# Pairing a minibinder with an exposed β-strand

The edge of a β-strand poses a particular chemical problem. Its backbone offers hydrogen bonds to almost any partner strand, so recognition has to come from side chains that fit the surface around it. Our target, the alpha subunit of succinyl-CoA synthetase from the DPANN group, presents such a strand amid aromatic rings, aliphatic patches and charged residues.

The target sequence, possibly a single domain of the protein, is: MTINDSFKTYEFYANADLSKYAGQWVAIVDNKVVAHGKNVKKILKEAEKEAPKAIPFIAKVPLRDILLW

We begin with this 81-residue minibinder: GKYVVMVLIELANGTQVMDVFSADTRPSSDEILEEAREVVPELTDPDSVTLVLNDDGTIEIVEAPPGGGPRSIFVRIYEEN

Structure prediction before any mutation:
Amino acid sequence: MTINDSFKTYEFYANADLSKYAGQWVAIVDNKVVAHGKNVKKILKEAEKEAPKAIPFIAKVPLRDILLW
Amino acid sequence: GKYVVMVLIELANGTQVMDVFSADTRPSSDEILEEAREVVPELTDPDSVTLVLNDDGTIEIVEAPPGGGPRSIFVRIYEEN
């Protein structure tokens, strides 16, 4: 598996204004945040309930700008 | 921090989890596994983990679980200037 397989959802994560979720995990499905919170295990379960047929992208929103390049 | 670390975990069902953190020193495999355990608590035995160095210089950490753990863990480490 390579990071390229995740890039479409990563582009949403990189370009969306997620600052209100700083320090939290977000679950993203179809370019929408469907769950967020500080406990990644809880939001994994919440995303499954909100979008049971979808494969979510889960990401931590950093407190400061971090360049991933 | 002197380093920025990206940990991308693909779970068995295809769910992808990305964590990004900074560190003052280049993280060890143990430190990366500890970070990954927040998402995948089944990563309980550091001796069960296989490290794969990819051709592009990234490090892949793969647990070969009999009971089904993550499909893969990819790690990329960036040095801040």

Every structure and binding effect we discuss is computed, and none is measured. At the outset, the binder's second strand pairs with the backbone of target P56, I58 and K60. Each step makes substitutions in the template, our best design so far, and is compared with it.

## 1. Y78F

We start on the binder's fifth strand, where Y78 lies against target L68 and W69 and hydrogen-bonds to the L68 backbone. The sequence containing Y78F is predicted to bind about as tightly as before. Phenylalanine makes no lasting contact, which suggests that the tyrosine contributes little here. We keep the template.

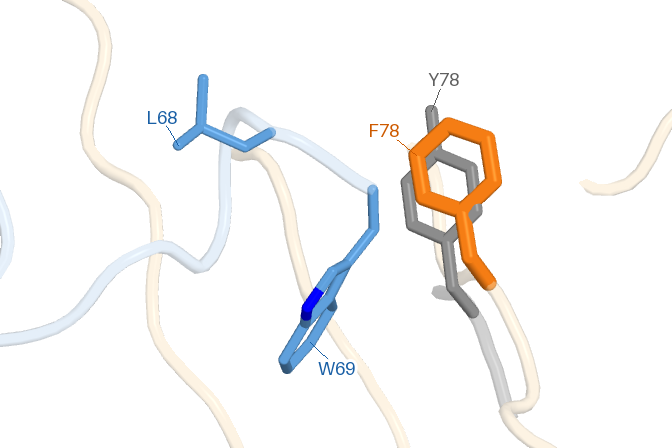
Y78F beside target L68 and W69, with the old side chain in gray, the new one in orange and target residues in blue. Dashes in these pictures mark polar contacts in a single prediction; the text goes by what most predictions agree on, which may be fewer bonds.

## 2. Q16R, D19N and E38K

Binder Q16 hydrogen-bonds to target S6, touches F57 and joins the strand pairing. Binder D19 rests on target W25, while binder E38 only grazes W25, V40 and K41. After these substitutions, the predicted affinity is about the same. Arginine keeps the S6 bond and reaches target M1 and T2, asparagine stays on W25, and lysine remains peripheral. Contacts fade elsewhere, so gains and losses may cancel. The template stands.

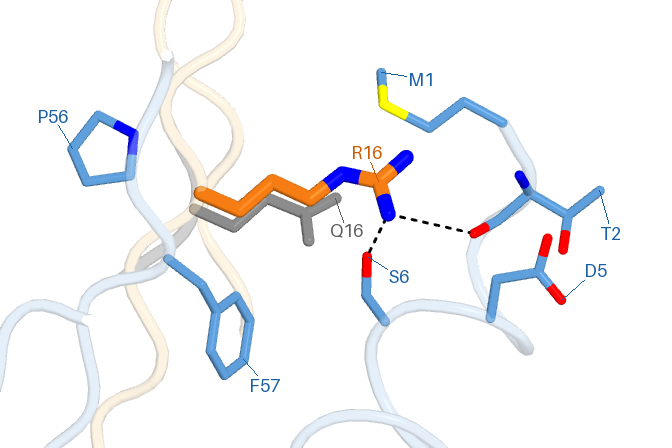
Q16R with target M1, T2, D5, S6, P56 and F57.

## 3. M18V and N54H

Binder M18 sits in the paired strand, touching target Y10, Y13, F57 and A59, while binder N54 has no stable contact. There is reason to expect that these substitutions strengthen binding. Valine retains Y10, F57 and the backbone bonds, and binder M6 and L8 now reach target F7. A compact, strand-favoring residue may let the surfaces settle together. H54 stays off the interface, though we cannot separate its effect. Both enter the template.

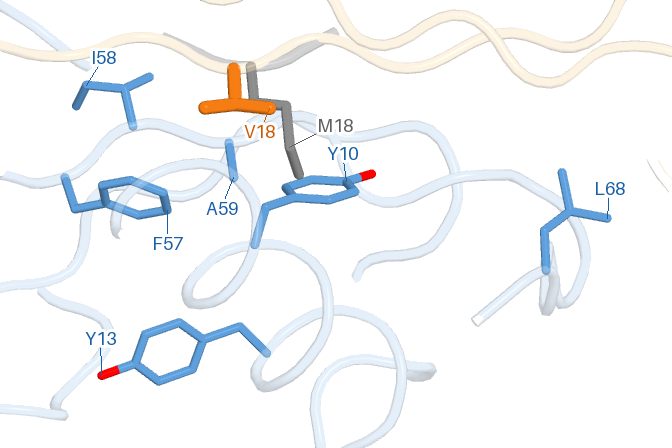
M18V among target Y10, Y13, F57, I58, A59 and L68.

## 4. Q16P

Binder Q16 still bonds to target S6, touches F57 and pairs with the I58 backbone. The Q16P variant looks, in prediction, like a better binder than the template. Proline gives up S6 but keeps F57 and the I58 bond, which its carbonyl can still accept. Its ring may hold the strand in a shape ready for pairing. We carry it forward.

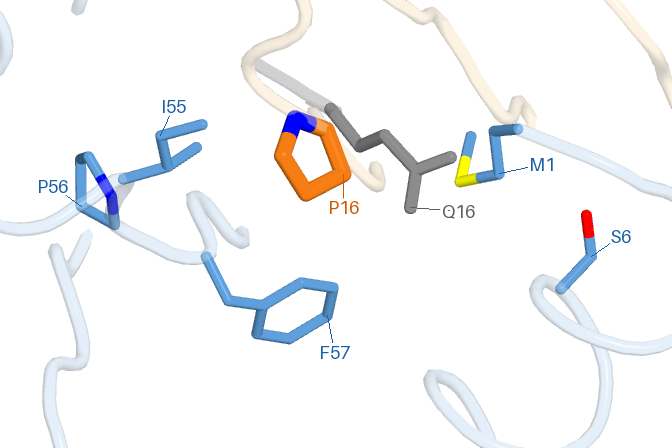
Q16P near target M1, S6, I55, P56 and F57.

## 5. V17I, V20S and E35D

Binder V17 lies against target W25 and I58, V20 meets target Y10, and E35, on the binder's first helix, brushes target K60. The sequence containing these substitutions is predicted to bind much more loosely. Isoleucine keeps the same partners, but serine loses Y10 and aspartate makes no stable contact. Putting a polar group in place of hydrophobic V20 is one plausible cost. We discard the set.

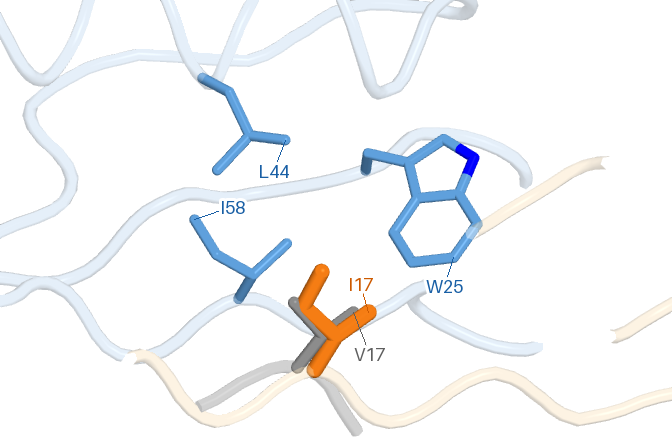
V17I with target W25, L44 and I58.

## 6. D19E and V39I

Binder D19 touches target W25 and K60. Binder V39 also touches W25 and has a backbone hydrogen bond to target K41. After these substitutions, the computed affinity is far lower. Glutamate forms a salt bridge with K60 but leaves W25, and isoleucine loses the K41 bond. Binder E38 also loses both W25 and K60, so the new bridge may come at its expense. Neither substitution stays.

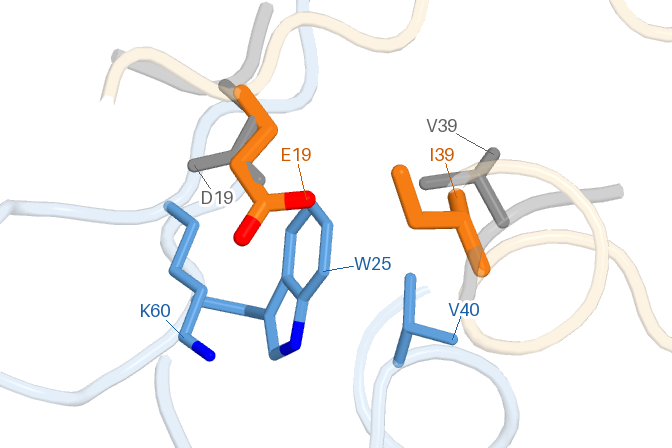
D19E and V39I around target W25, V40 and K60.

## 7. V7L and D19E

Now the change to binder D19, the neighbor of target W25 and K60, accompanies one at V7, a first-strand residue with no regular target contact. There is reason to expect that this pair weakens binding. Leucine only skims target F7, and glutamate again keeps K60 while leaving W25, the likelier cost. The template is unchanged.

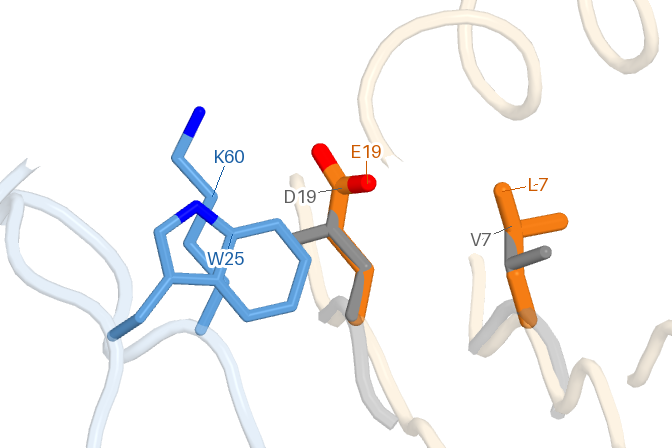
D19E and V7L, shown with target W25 and K60.

## 8. M6R and V17F

Binder M6 rests against target Y10, and binder V17 against target W25 and I58. This variant looks like a much worse binder in the model. Arginine moves from Y10 to W69, while phenylalanine leaves W25 and reaches V40 and L44. Binder L11 and T15 lose their contacts too. Either large side chain could be disturbing the fit, and we keep neither.

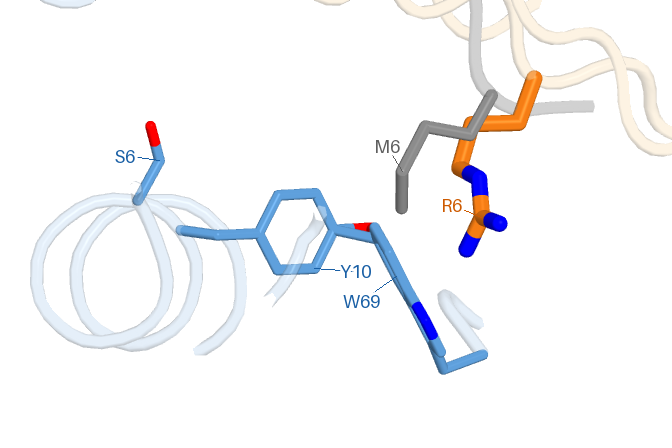
M6R near target S6, Y10 and W69.

## 9. D19E

Here binder D19, touching target W25 and K60, changes alone. The sequence containing D19E is predicted to bind far more loosely. Glutamate again abandons W25, and binder S22 loses its hydrogen bond to target R64. The charge is unchanged and the earlier asparagine kept W25, so side-chain length probably matters. Why the penalty is milder alongside V7L, the contacts do not explain. Aspartate stays.

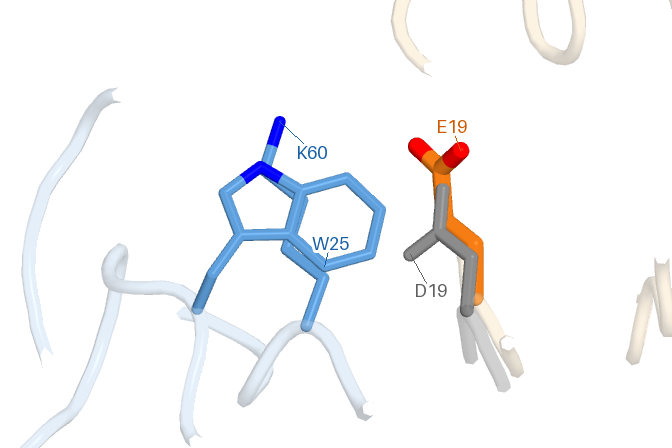
D19E beside target W25 and K60.

## 10. M6E, S22V and Y78K

Binder M6 touches target Y10, S22 hydrogen-bonds to target R64, and Y78 now lies against target F7 and W69. After these substitutions, the predicted affinity is far higher. Glutamate hydrogen-bonds to Y10 and touches W69, while valine trades R64 for hydrophobic I66. Lysine lies along W69 and donates hydrogen bonds to the L67 and L68 backbone. Together they seem to secure the target's C-terminal tail, though we cannot apportion the credit. All join the template.

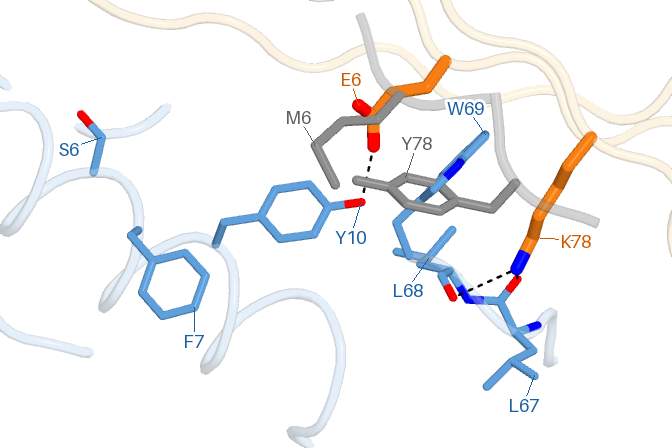
Y78K and M6E with target S6, F7, Y10, L67, L68 and W69.

## 11. L11V, V17M and E80N

Binder L11 touches target L44, V17 touches target W25 and I58, and E80 forms a salt bridge with target R64. There is reason to expect that these substitutions make binding much weaker. The binder shifts on the target. Valine loses L44, methionine loses W25, and asparagine exchanges the salt bridge for contact with W69. Any of these losses could contribute, and we return to the template.

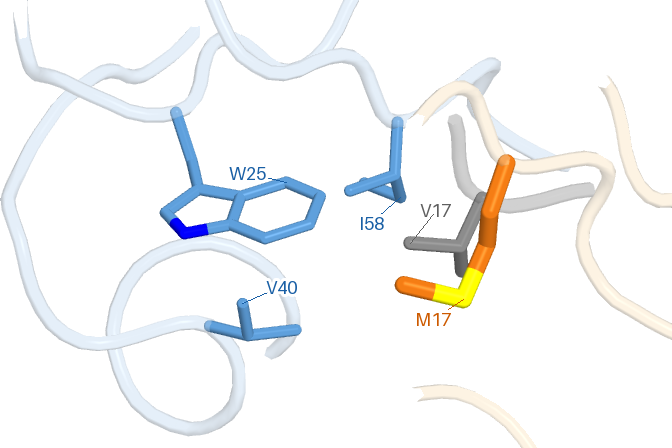
V17M near target W25, V40 and I58.

## 12. E38N, I77A and K78E

Binder E38 lies against target W25 and hydrogen-bonds to it. Binder I77 grazes target W69, and K78 holds the tail's backbone. The modelled variant looks like a far worse binder. Asparagine loses W25, and alanine remains marginal. Glutamate still touches W69, but its carboxylate cannot donate hydrogen bonds to backbone carbonyls. Both polar losses may count, and the template stands.

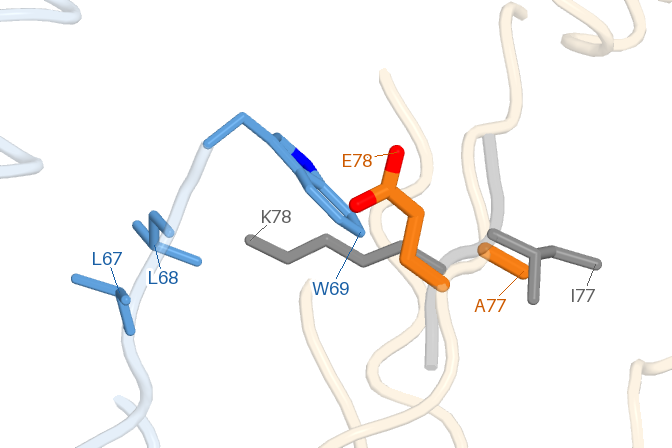
K78E and I77A beside target L67, L68 and W69.

## 13. E38S

Binder E38, the hydrogen-bonding partner of target W25, now changes alone. The sequence containing E38S is predicted to bind much more loosely. Serine, like asparagine, seems too short to reach the ring, and binder L11 also loses target L44. Lysine was tolerated here in step 2, perhaps because E38 had yet to engage W25 firmly. We keep glutamate.

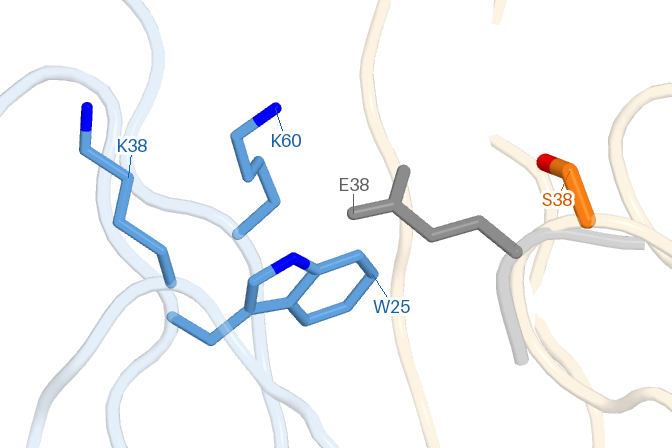
E38S with target W25, K38 and K60.

## 14. T15M, R76K and K78V

Binder T15 touches target P56. Binder R76 and K78 both lie against target W69, bonding to Y10 and the tail's backbone respectively. After these substitutions, the expected affinity is far lower. Methionine adds target I55 and I58, but neither K76 nor V78 holds a stable contact. Releasing Y10 and the tail probably outweighs the added hydrophobic contact. None is retained.

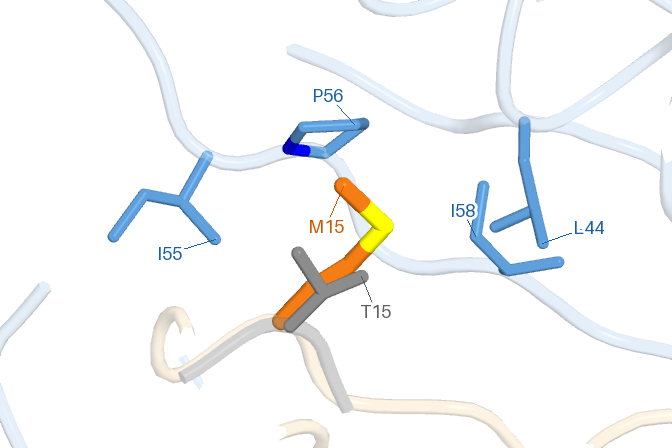
T15M among target L44, I55, P56 and I58.

## 15. V18W

Binder V18 now meets target Y10, Y13, F57 and A59, and pairs with the I58 and K60 backbone. There is reason to expect that V18W makes binding much weaker. The pairing survives, but tryptophan gains F7 while losing Y13 and F57, and binder E6 loses some contact with Y10. This site accommodates methionine and valine, so the indole is probably too bulky. Valine stays.

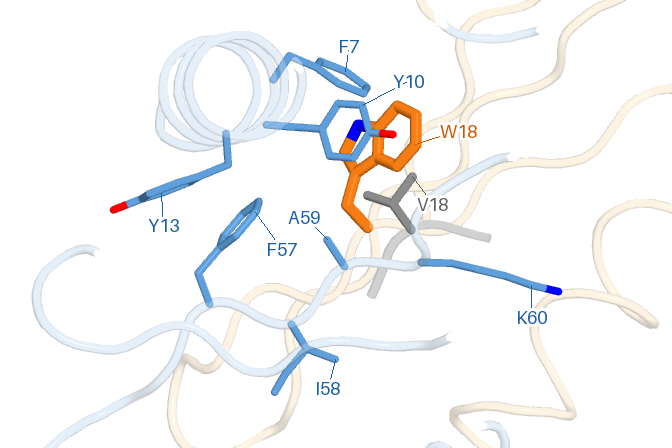
V18W among target F7, Y10, Y13, F57, I58, A59 and K60.

## 16. P16I, D19Y and R76N

Binder P16 meets target F57 and I58, D19 touches target W25, and R76 links target Y10 and W69. This variant looks, by computation, like a much worse binder. Isoleucine and tyrosine keep their predecessors' partners, but asparagine loses the Y10 bond, and binder V18 slips from Y13 and A59. Lost rigidity, added bulk or the missing bond could each matter. We keep the template.

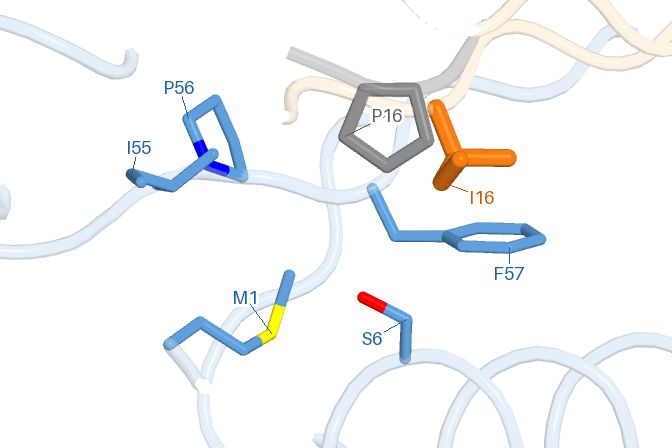
P16I near target M1, S6, I55, P56 and F57.

## 17. E6Y

Binder E6 hydrogen-bonds to target Y10 and touches W69. The sequence containing E6Y is predicted to bind far more loosely. Tyrosine retains only W69, while binder R76 loses its own Y10 bond and binder V4 loses W69. Glutamate appears to organize a small network that the ring disrupts, so it stays.

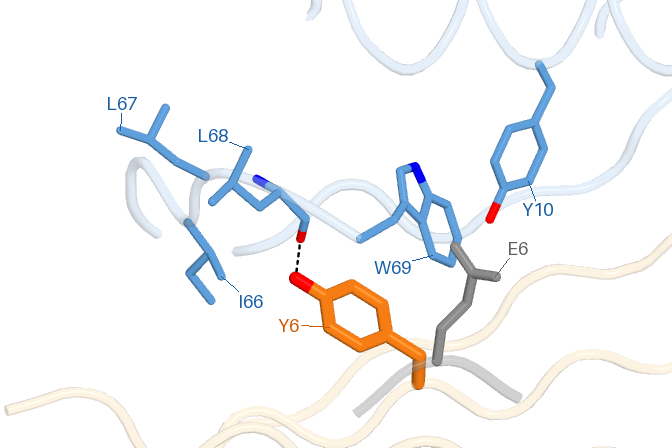
E6Y with target Y10, I66, L67, L68 and W69.

## What this target wants

The best design comes from step 10 and carries M6E, Q16P, M18V, S22V, N54H and Y78K. It is predicted to bind far better than the starting design, with a confidently modelled interface.

Its sequence is: GKYVVEVLIELANGTPVVDVFVADTRPSSDEILEEAREVVPELTDPDSVTLVLHDDGTIEIVEAPPGGGPRSIFVRIKEEN

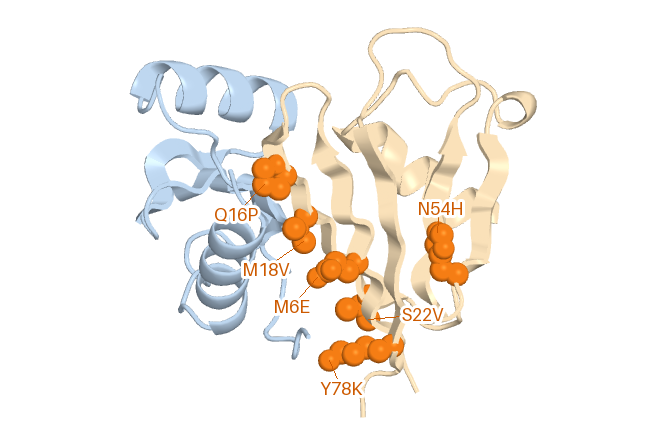
The final complex, with the target in pale blue, the binder in pale orange and side chains that differ from the start as orange spheres.

The predictions favor a binder strand paired with target I58 and K60, with proline at binder position 16 and a compact valine at 18, facing target Y10, Y13 and F57. Around target W25, they favor short D19 and longer E38 on the binder. Binder V17 lies there too, and every design enlarging it fares worse, though always with other substitutions present.

At the target's tail, the predictions favor hydrophobic binder V20 and V22 against L68 and I66, and a donor such as binder K78 for the backbone. Binder E6 and R76 link target Y10 and W69, and binder E80 pairs with target R64. Of these positions, only 6 is tested alone in the final design.

They argue against large aromatics at binder positions 6 and 18, lengthening D19 and shortening E38. An added salt bridge or hydrophobic contact is no predicted gain when it comes with a loosened hold on W25, Y10 or the tail.